# Designing a minibinder for a barstar domain-containing protein

The target is a barstar (barnase inhibitor) domain-containing protein from a Gammaproteobacteria bacterium.

Target sequence: MKLIVSTFLLIGSFSYAQFALADCNYPKMNMDFPNGATATMEEMVAAQTSFKAYNANMDAYLDCLDNELSQVSEELDIYPDIKKLNNQKYDAAVDVLTKAADEWNAAVRAYKAQ

Starting binder sequence: DEEEILEFLKKLMERARKAMMKLLDKMLEDIEEDDDEDEDEEDEKRRKYRRLAVFFAVMFAIMEFFLAIMERENQ

Co-folded model of the target and the binder:
Amino acid sequence: MKLIVSTFLLIGSFSYAQFALADCNYPKMNMDFPNGATATMEEMVAAQTSFKAYNANMDAYLDCLDNELSQVSEELDIYPDIKKLNNQKYDAAVDVLTKAADEWNAAVRAYKAQ
Amino acid sequence: DEEEILEFLKKLMERARKAMMKLLDKMLEDIEEDDDEDEDEEDEKRRKYRRLAVFFAVMFAIMEFFLAIMERENQ
Repeated sequence: MKLIVSTFLLIGSFSYAQFALADCNYPKMNMDFPNGATATMEEMVAAQTSFKAYNANMDAYLDCLDNELSQVSEELDIYPDIKKLNNQKYDAAVDVLTKAADEWNAAVRAYKAQ
Repeated sequence: DEEEILEFLKKLMERARKAMMKLLDKMLEDIEEDDDEDEDEEDEKRRKYRRLAVFFAVMFAIMEFFLAIMERENQ
């Protein structure tokens, strides 16, 4: 009996979390950076197209985070916690984009060295 | 001639990239040294400058491949 009640509470909490997560969707990185040392020009062009699309999606995510924070009242007792989490998401997204740009440059340098 | 122009553009782009990234790094360091700004104003500037830094990093990464293609086609 107690285990069944706990299971229903976890399912209910999961459902409410899904509604809360719909505001800003973190984009999936649906690409692999090629090995520039062996990649063809066509493979590099396809990878750059995917990299551009990923960057655009992350840029939209950053806009969403800015807008999400701007809609929260600063008078809320939980506003500092909301701002802190928002800043952490923002910094993490910037860090991921920075790493992606570095990986792309490494692939390009290896391609040039072929 | 085309080889000299391409080499000039490569050097110019690398200089621009280094200067821009260095400037943005300095702007981020200067935010933490200004005692007159409150924490919210520091956070807003930090978000803006970090976003600019990644924007330029991505832009230069994309342009680097374009130059690599042009260099390969000239050889």

Every structure and binding outcome described here is a computed prediction, not a measurement.

## Design 1

Can I make R46F, R50D and R51D in the starting binder without losing binding?

Prediction: No, binding likely drops sharply. These second-helix arginines form salt bridges with the target: R46 with D91, R50 with D91 and D95, and R51 with D59, D63 and D66. The mutant cannot be placed reliably, so its contacts are unknown, but aspartates facing this acidic surface would probably be repelled. The starting binder remains the parent, the best design so far and the base for new mutations.

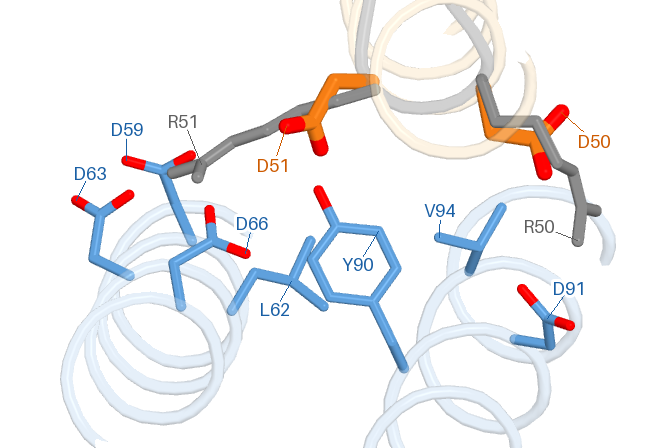
R51D and R50D near target D59, D63, D66 and D91, with old side chains gray, new ones orange and target residues blue. The close-ups each come from a single predicted structure, whose polar contacts are dashed; some don't hold up in repeat predictions, and the text doesn't count them.

## Design 2

Does R72K sacrifice binding strength?

Prediction: No, modelled strength improves. Near the end of the second helix, lysine still rests against target Y111 and hydrogen-bonds to its backbone, though arginine's bond to the side chain is lost. Binder E71 replaces E64 as the salt-bridge partner of target K112, and binder K10 no longer sits near that positive charge. These shifts may outweigh the loss of binder R46's bridge to target D91. R72K is carried forward.

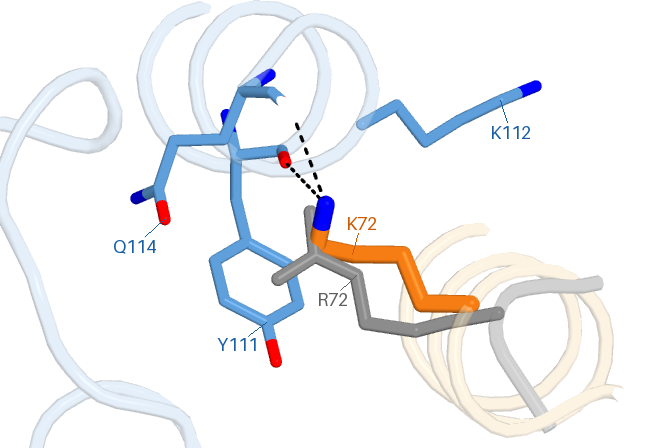
R72K beside target Y111, K112 and Q114.

## Design 3

Would R47I, F65W and I69W strengthen the binder's grip?

Prediction: No, the expected grip is far weaker. In the parent, R47 pairs with target D66 and hydrogen-bonds to N86 and N87. Binder F65 nestles among target M44, V45, Q48, W104, V108 and Y111, while binder I69 touches target M41. No dependable arrangement emerges for the mutant. Lost polar bonds or crowding by the tryptophans could each be responsible. The parent stays.

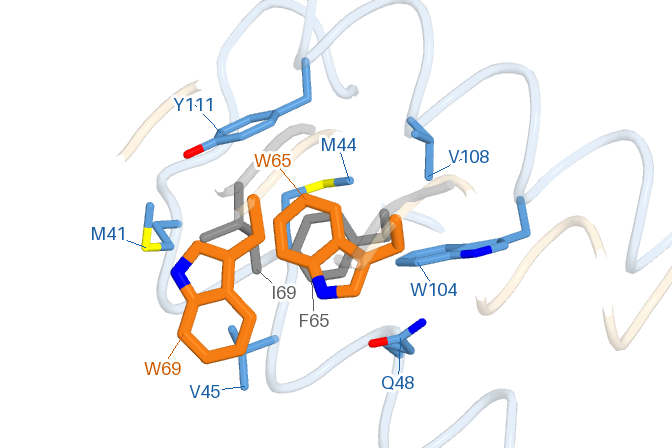
F65W and I69W among target M41, M44, W104, V108 and Y111.

## Design 4

What's the verdict on M13H?

Prediction: Neutral, with computed binding about the same. Neither methionine nor histidine at this first-helix position makes a lasting contact with the target, which probably explains the indifference. The mutation is not kept.

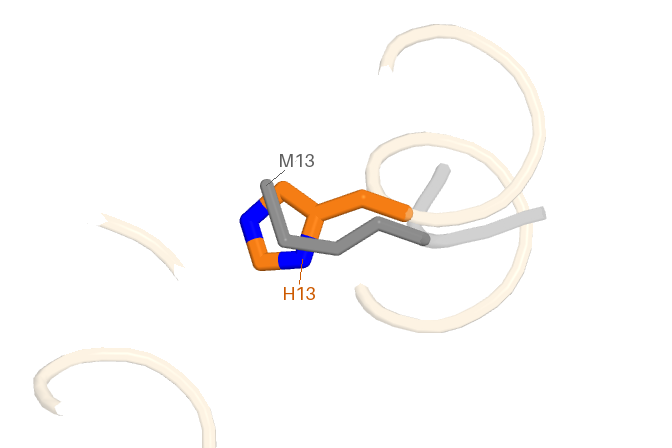
M13H, with no target residue near enough to show.

## Design 5

Do R51Y, F66Q and E71Q leave binding increased, decreased or unchanged?

Prediction: Decreased. Tyrosine 51 hydrogen-bonds to target D59 and touches L62 but, being uncharged, cannot replace arginine's salt bridges to D59, D63 and D66. E71Q gives up a bridge to target K112, although binder E64 forms one instead. Binder Q66 adds a hydrogen bond to target Q48, apparently too little to compensate. All three mutations are dropped.

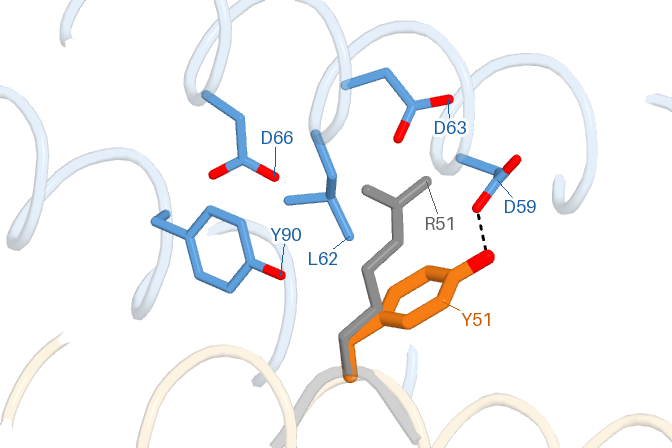
R51Y facing target D59, L62, D63, D66 and Y90.

## Design 6

Do R47K, F55Q and A57K weaken the interaction?

Prediction: No, the modelled interaction tightens. Lysine 47 retains the links to target D66, N87 and Y90, though not N86. Glutamine 55 hydrogen-bonds to target N55, where phenylalanine had no stable partner. Alanine 57 only grazed target A101, whereas the longer lysine lies along T98, A101 and D102 and forms a salt bridge with D102. The new polar pairings plausibly help, but no mutation can be credited alone. All three join the parent.

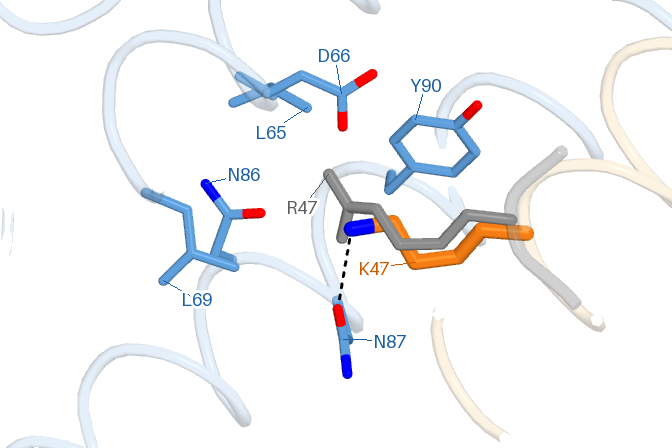
R47K near target D66, N86, N87 and Y90.

## Design 7

Can I order A68V without worrying about losing binding?

Prediction: Yes, binding should hold steady. Alanine 68 already touches target K112, and the larger valine also reaches Y111. That extra packing brings no clear gain, and binder D43 loses a hydrogen bond to target N87. The parent is unchanged.

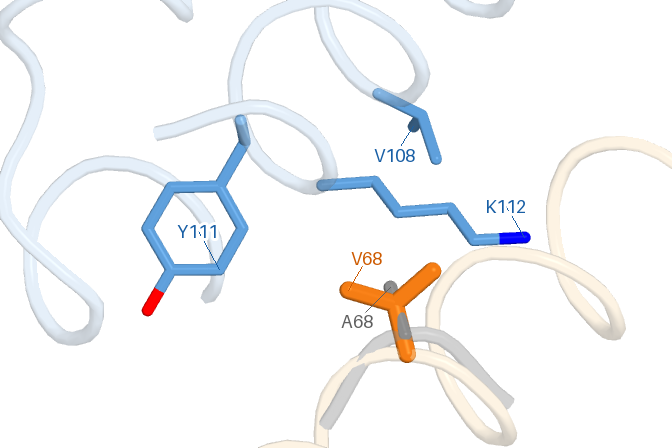
A68V beside target V108, Y111 and K112.

## Design 8

Do R50L, V54R and V58F sacrifice binding strength?

Prediction: Yes, a great deal of computed strength is lost. Leucine 50 gives up the salt bridges to target D91 and D95. Arginine 54 reaches target N55 and D59 but abandons valine's packing against V94 and T98. Phenylalanine 58 trades target L97 for K52. Lost charge pairing and excess bulk in the middle of the helix may both contribute. None is kept.

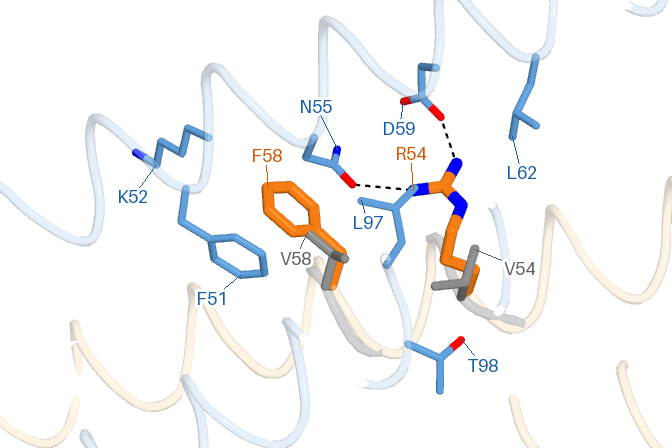
V54R and V58F near target F51, K52, N55, D59 and L97.

## Design 9

Would E71Q alone strengthen how the binder grips the target?

Prediction: No, it should weaken the grip. Glutamine is about the size of glutamate but uncharged, and the salt bridge to target K112 fades to a glancing contact. Binder K10 and R17 also end up near target K112 and R109 respectively, putting positive charges together. This suggests that E71Q contributes to the setback in design 5. The parent keeps E71.

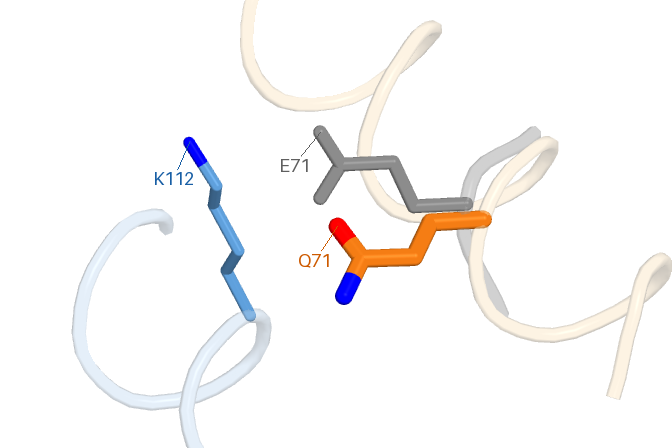
E71Q next to target K112.

## Design 10

What's the verdict on V58H, I69N and K72I?

Prediction: Unfavourable, with much weaker binding expected. Histidine 58 gains a hydrogen bond to target N55 but loses L97, as phenylalanine does in design 8. Asparagine 69 still meets target M41, now offering a polar group to a greasy one. Isoleucine 72 stays against target Y111 but cannot make lysine's hydrogen bonds to the Y111 and Q114 backbone. Any of these could matter, and the parent stays.

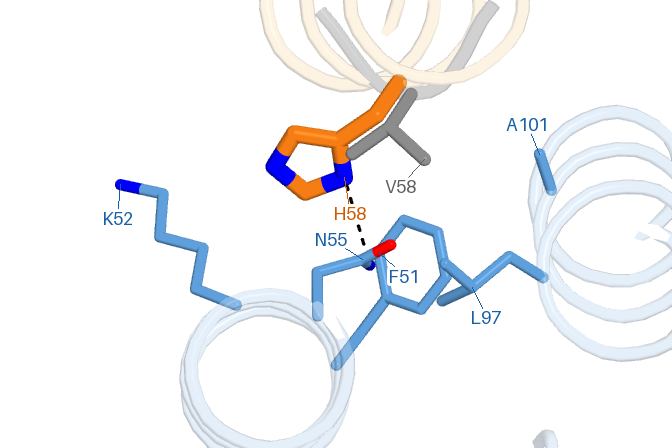
V58H among target F51, K52, N55, L97 and A101.

## Design 11

Is binding increased, decreased or unchanged by I62Y?

Prediction: Essentially unchanged. Tyrosine lies against target Q48, F51 and K52, just as isoleucine does. The site seems to have room for a ring without rewarding it, so the parent retains I62.

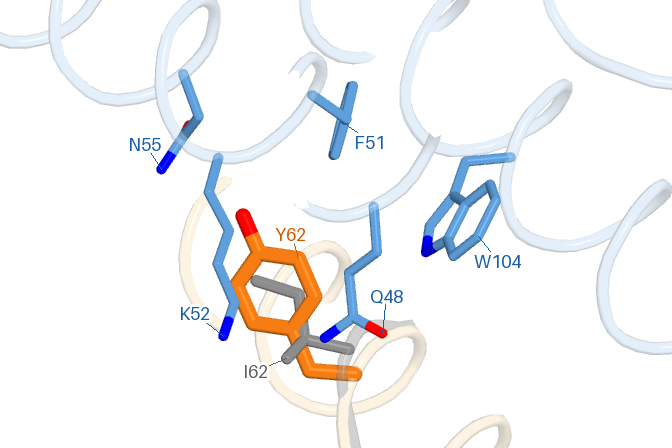
I62Y beside target Q48, F51 and K52.

## Design 12

Do A61V, F66V and A68V weaken the interaction between binder and target?

Prediction: No, the interaction should tighten. Alanine 61 only brushes the target, while valine settles against its F51, W104 and N105. Valine 66 lightly touches target Q48, where phenylalanine made no lasting contact, and valine 68 again adds target Y111. Since A68V alone is neutral in design 7, filling the space at 61 is a plausible cause, though it is not tested separately. All three are carried forward.

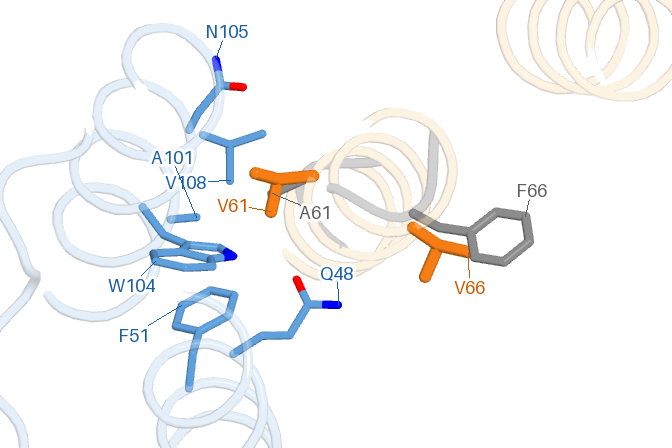
A61V and F66V near target Q48, F51, W104 and N105.

## Design 13

Can I introduce K47F, V54F and F65L without losing binding?

Prediction: No, binding likely drops. Phenylalanine 47 still meets target Y90 but forfeits the salt bridge to D66 and the hydrogen bond to N87. Phenylalanine 54 touches target L97 while losing V94 and T98, so a larger side chain need not pack more widely. The smaller leucine 65 no longer reaches target V45 or W104. The blame may be shared, and the parent stays.

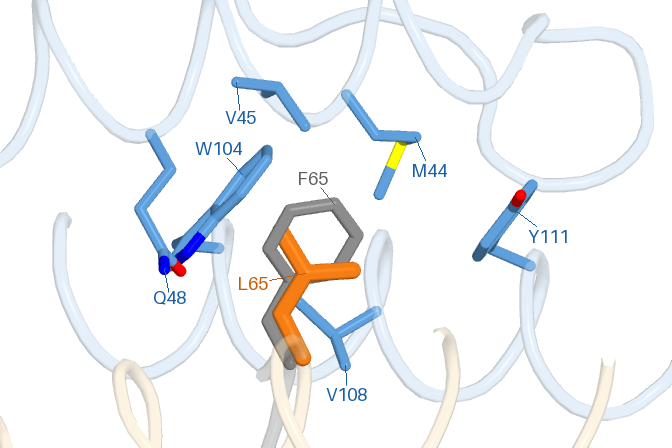
F65L among target M44, V45, Q48, W104, V108 and Y111.

## Design 14

Does L52K sacrifice binding strength?

Prediction: No, modelled strength is preserved. Although position 52 is on the binding helix, neither leucine nor lysine consistently engages the target. Shifts elsewhere, including binder Q55 switching its hydrogen bond from target N55 to D59, have little net effect. L52K is not adopted.

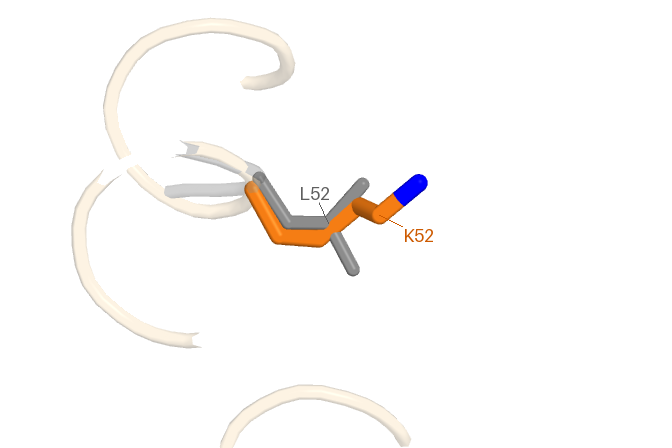
L52K, with no target residue close enough to appear.

## Design 15

Would E39A strengthen the binder's hold on the target?

Prediction: No, expected binding stays roughly where it was. Glutamate 39 only skims target K83, so alanine removes little. Binder D43 loses its salt bridge to that lysine, perhaps offset by binder D40 no longer sitting near the like-charged target E74. The parent keeps E39.

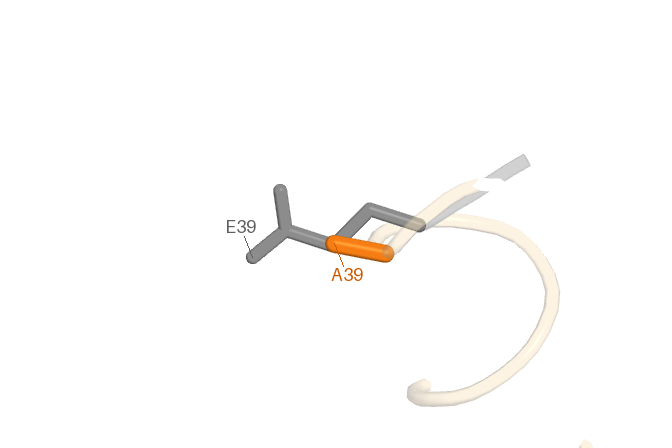
E39A, with no target residue within drawing range.

## Design 16

What's the verdict on D40F, Q55F and F65Y?

Prediction: Unfavourable, with weaker computed binding. Phenylalanine 40 leans on target K83 but loses the salt bridge, and restoring phenylalanine at 55 removes the hydrogen bond to target N55. Tyrosine 65 keeps the same target neighbours as phenylalanine, although binder I69 loses touch with target M41. The missing polar bonds are a likely cause, but a cost from the added hydroxyl cannot be excluded. None is kept.

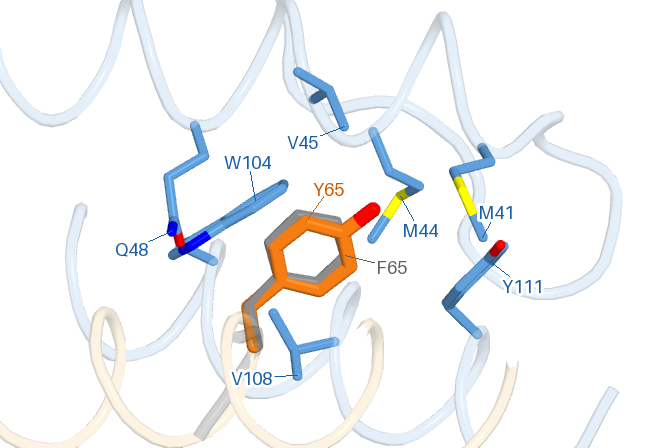
F65Y among target M41, M44, Q48, W104 and Y111.

## Design 17

Does I62L leave binding increased, decreased or unchanged?

Prediction: About unchanged. Leucine keeps isoleucine's packing against target Q48, F51 and K52, along with the backbone hydrogen bond to Q48. Together with I62Y, this suggests that the site accepts several large, mostly nonpolar shapes. The parent stays.

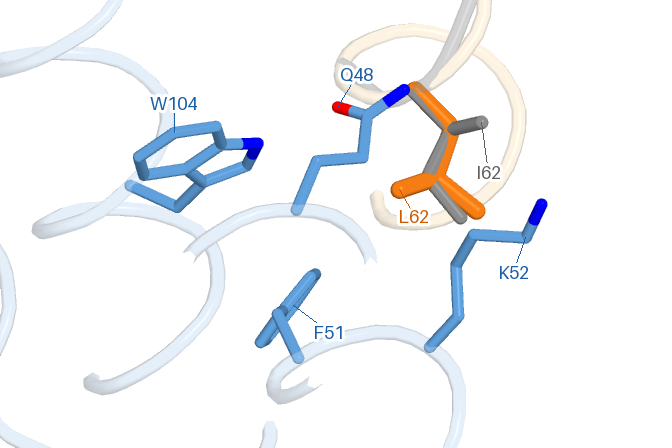
I62L beside target Q48, F51, K52 and W104.

## Which design is best overall?

Design 12 is predicted to bind far better than the starting binder, and its interface is modelled with confidence. It carries R47K, F55Q, A57K, A61V, F66V, A68V and R72K.

Final sequence: DEEEILEFLKKLMERARKAMMKLLDKMLEDIEEDDDEDEDEEDEKRKKYRRLAVQFKVMFVIMEFVLVIMEKENQ

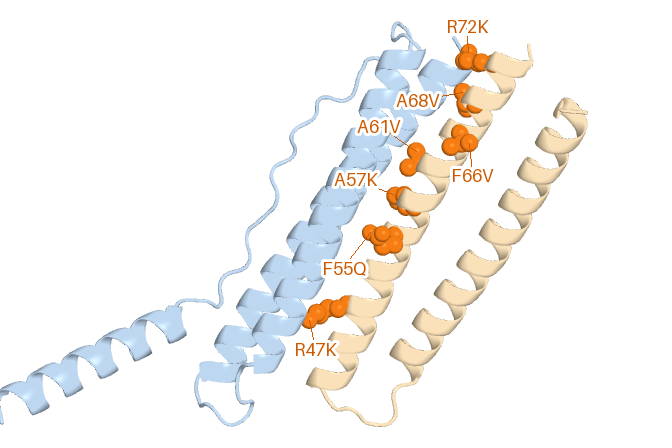
The final complex, with the target pale blue, the binder pale orange and side chains that differ from the start as orange spheres.

## What does this target want from a binder?

The predictions favour a long helix whose charges complement the target. Positive side chains at binder positions 47, 50, 51 and 57 meet target D59, D63, D66, D91, D95 and D102. Acidic ones at 40 and 43 meet target K83, while glutamate at 64 or 71 pairs with target K112. Binder Q55 and K72 supply hydrogen bonds to target N55 and the Y111 backbone.

For packing, the predictions favour compact valines at binder positions 54, 58 and 61, against target V94, L97, F51 and W104. Binder F65 fills the largely hydrophobic patch around target M44, W104, V108 and Y111, with binder I69 alongside on target M41. Position 62 accepts isoleucine, leucine or tyrosine, and 68 accepts alanine or valine.

The predictions argue against neutralising binder E71. They also disfavour removing the positive charges at 47, 50 and 51, enlarging 54 or 58, and replacing F65, although these warnings come from combined mutations whose separate costs are unknown.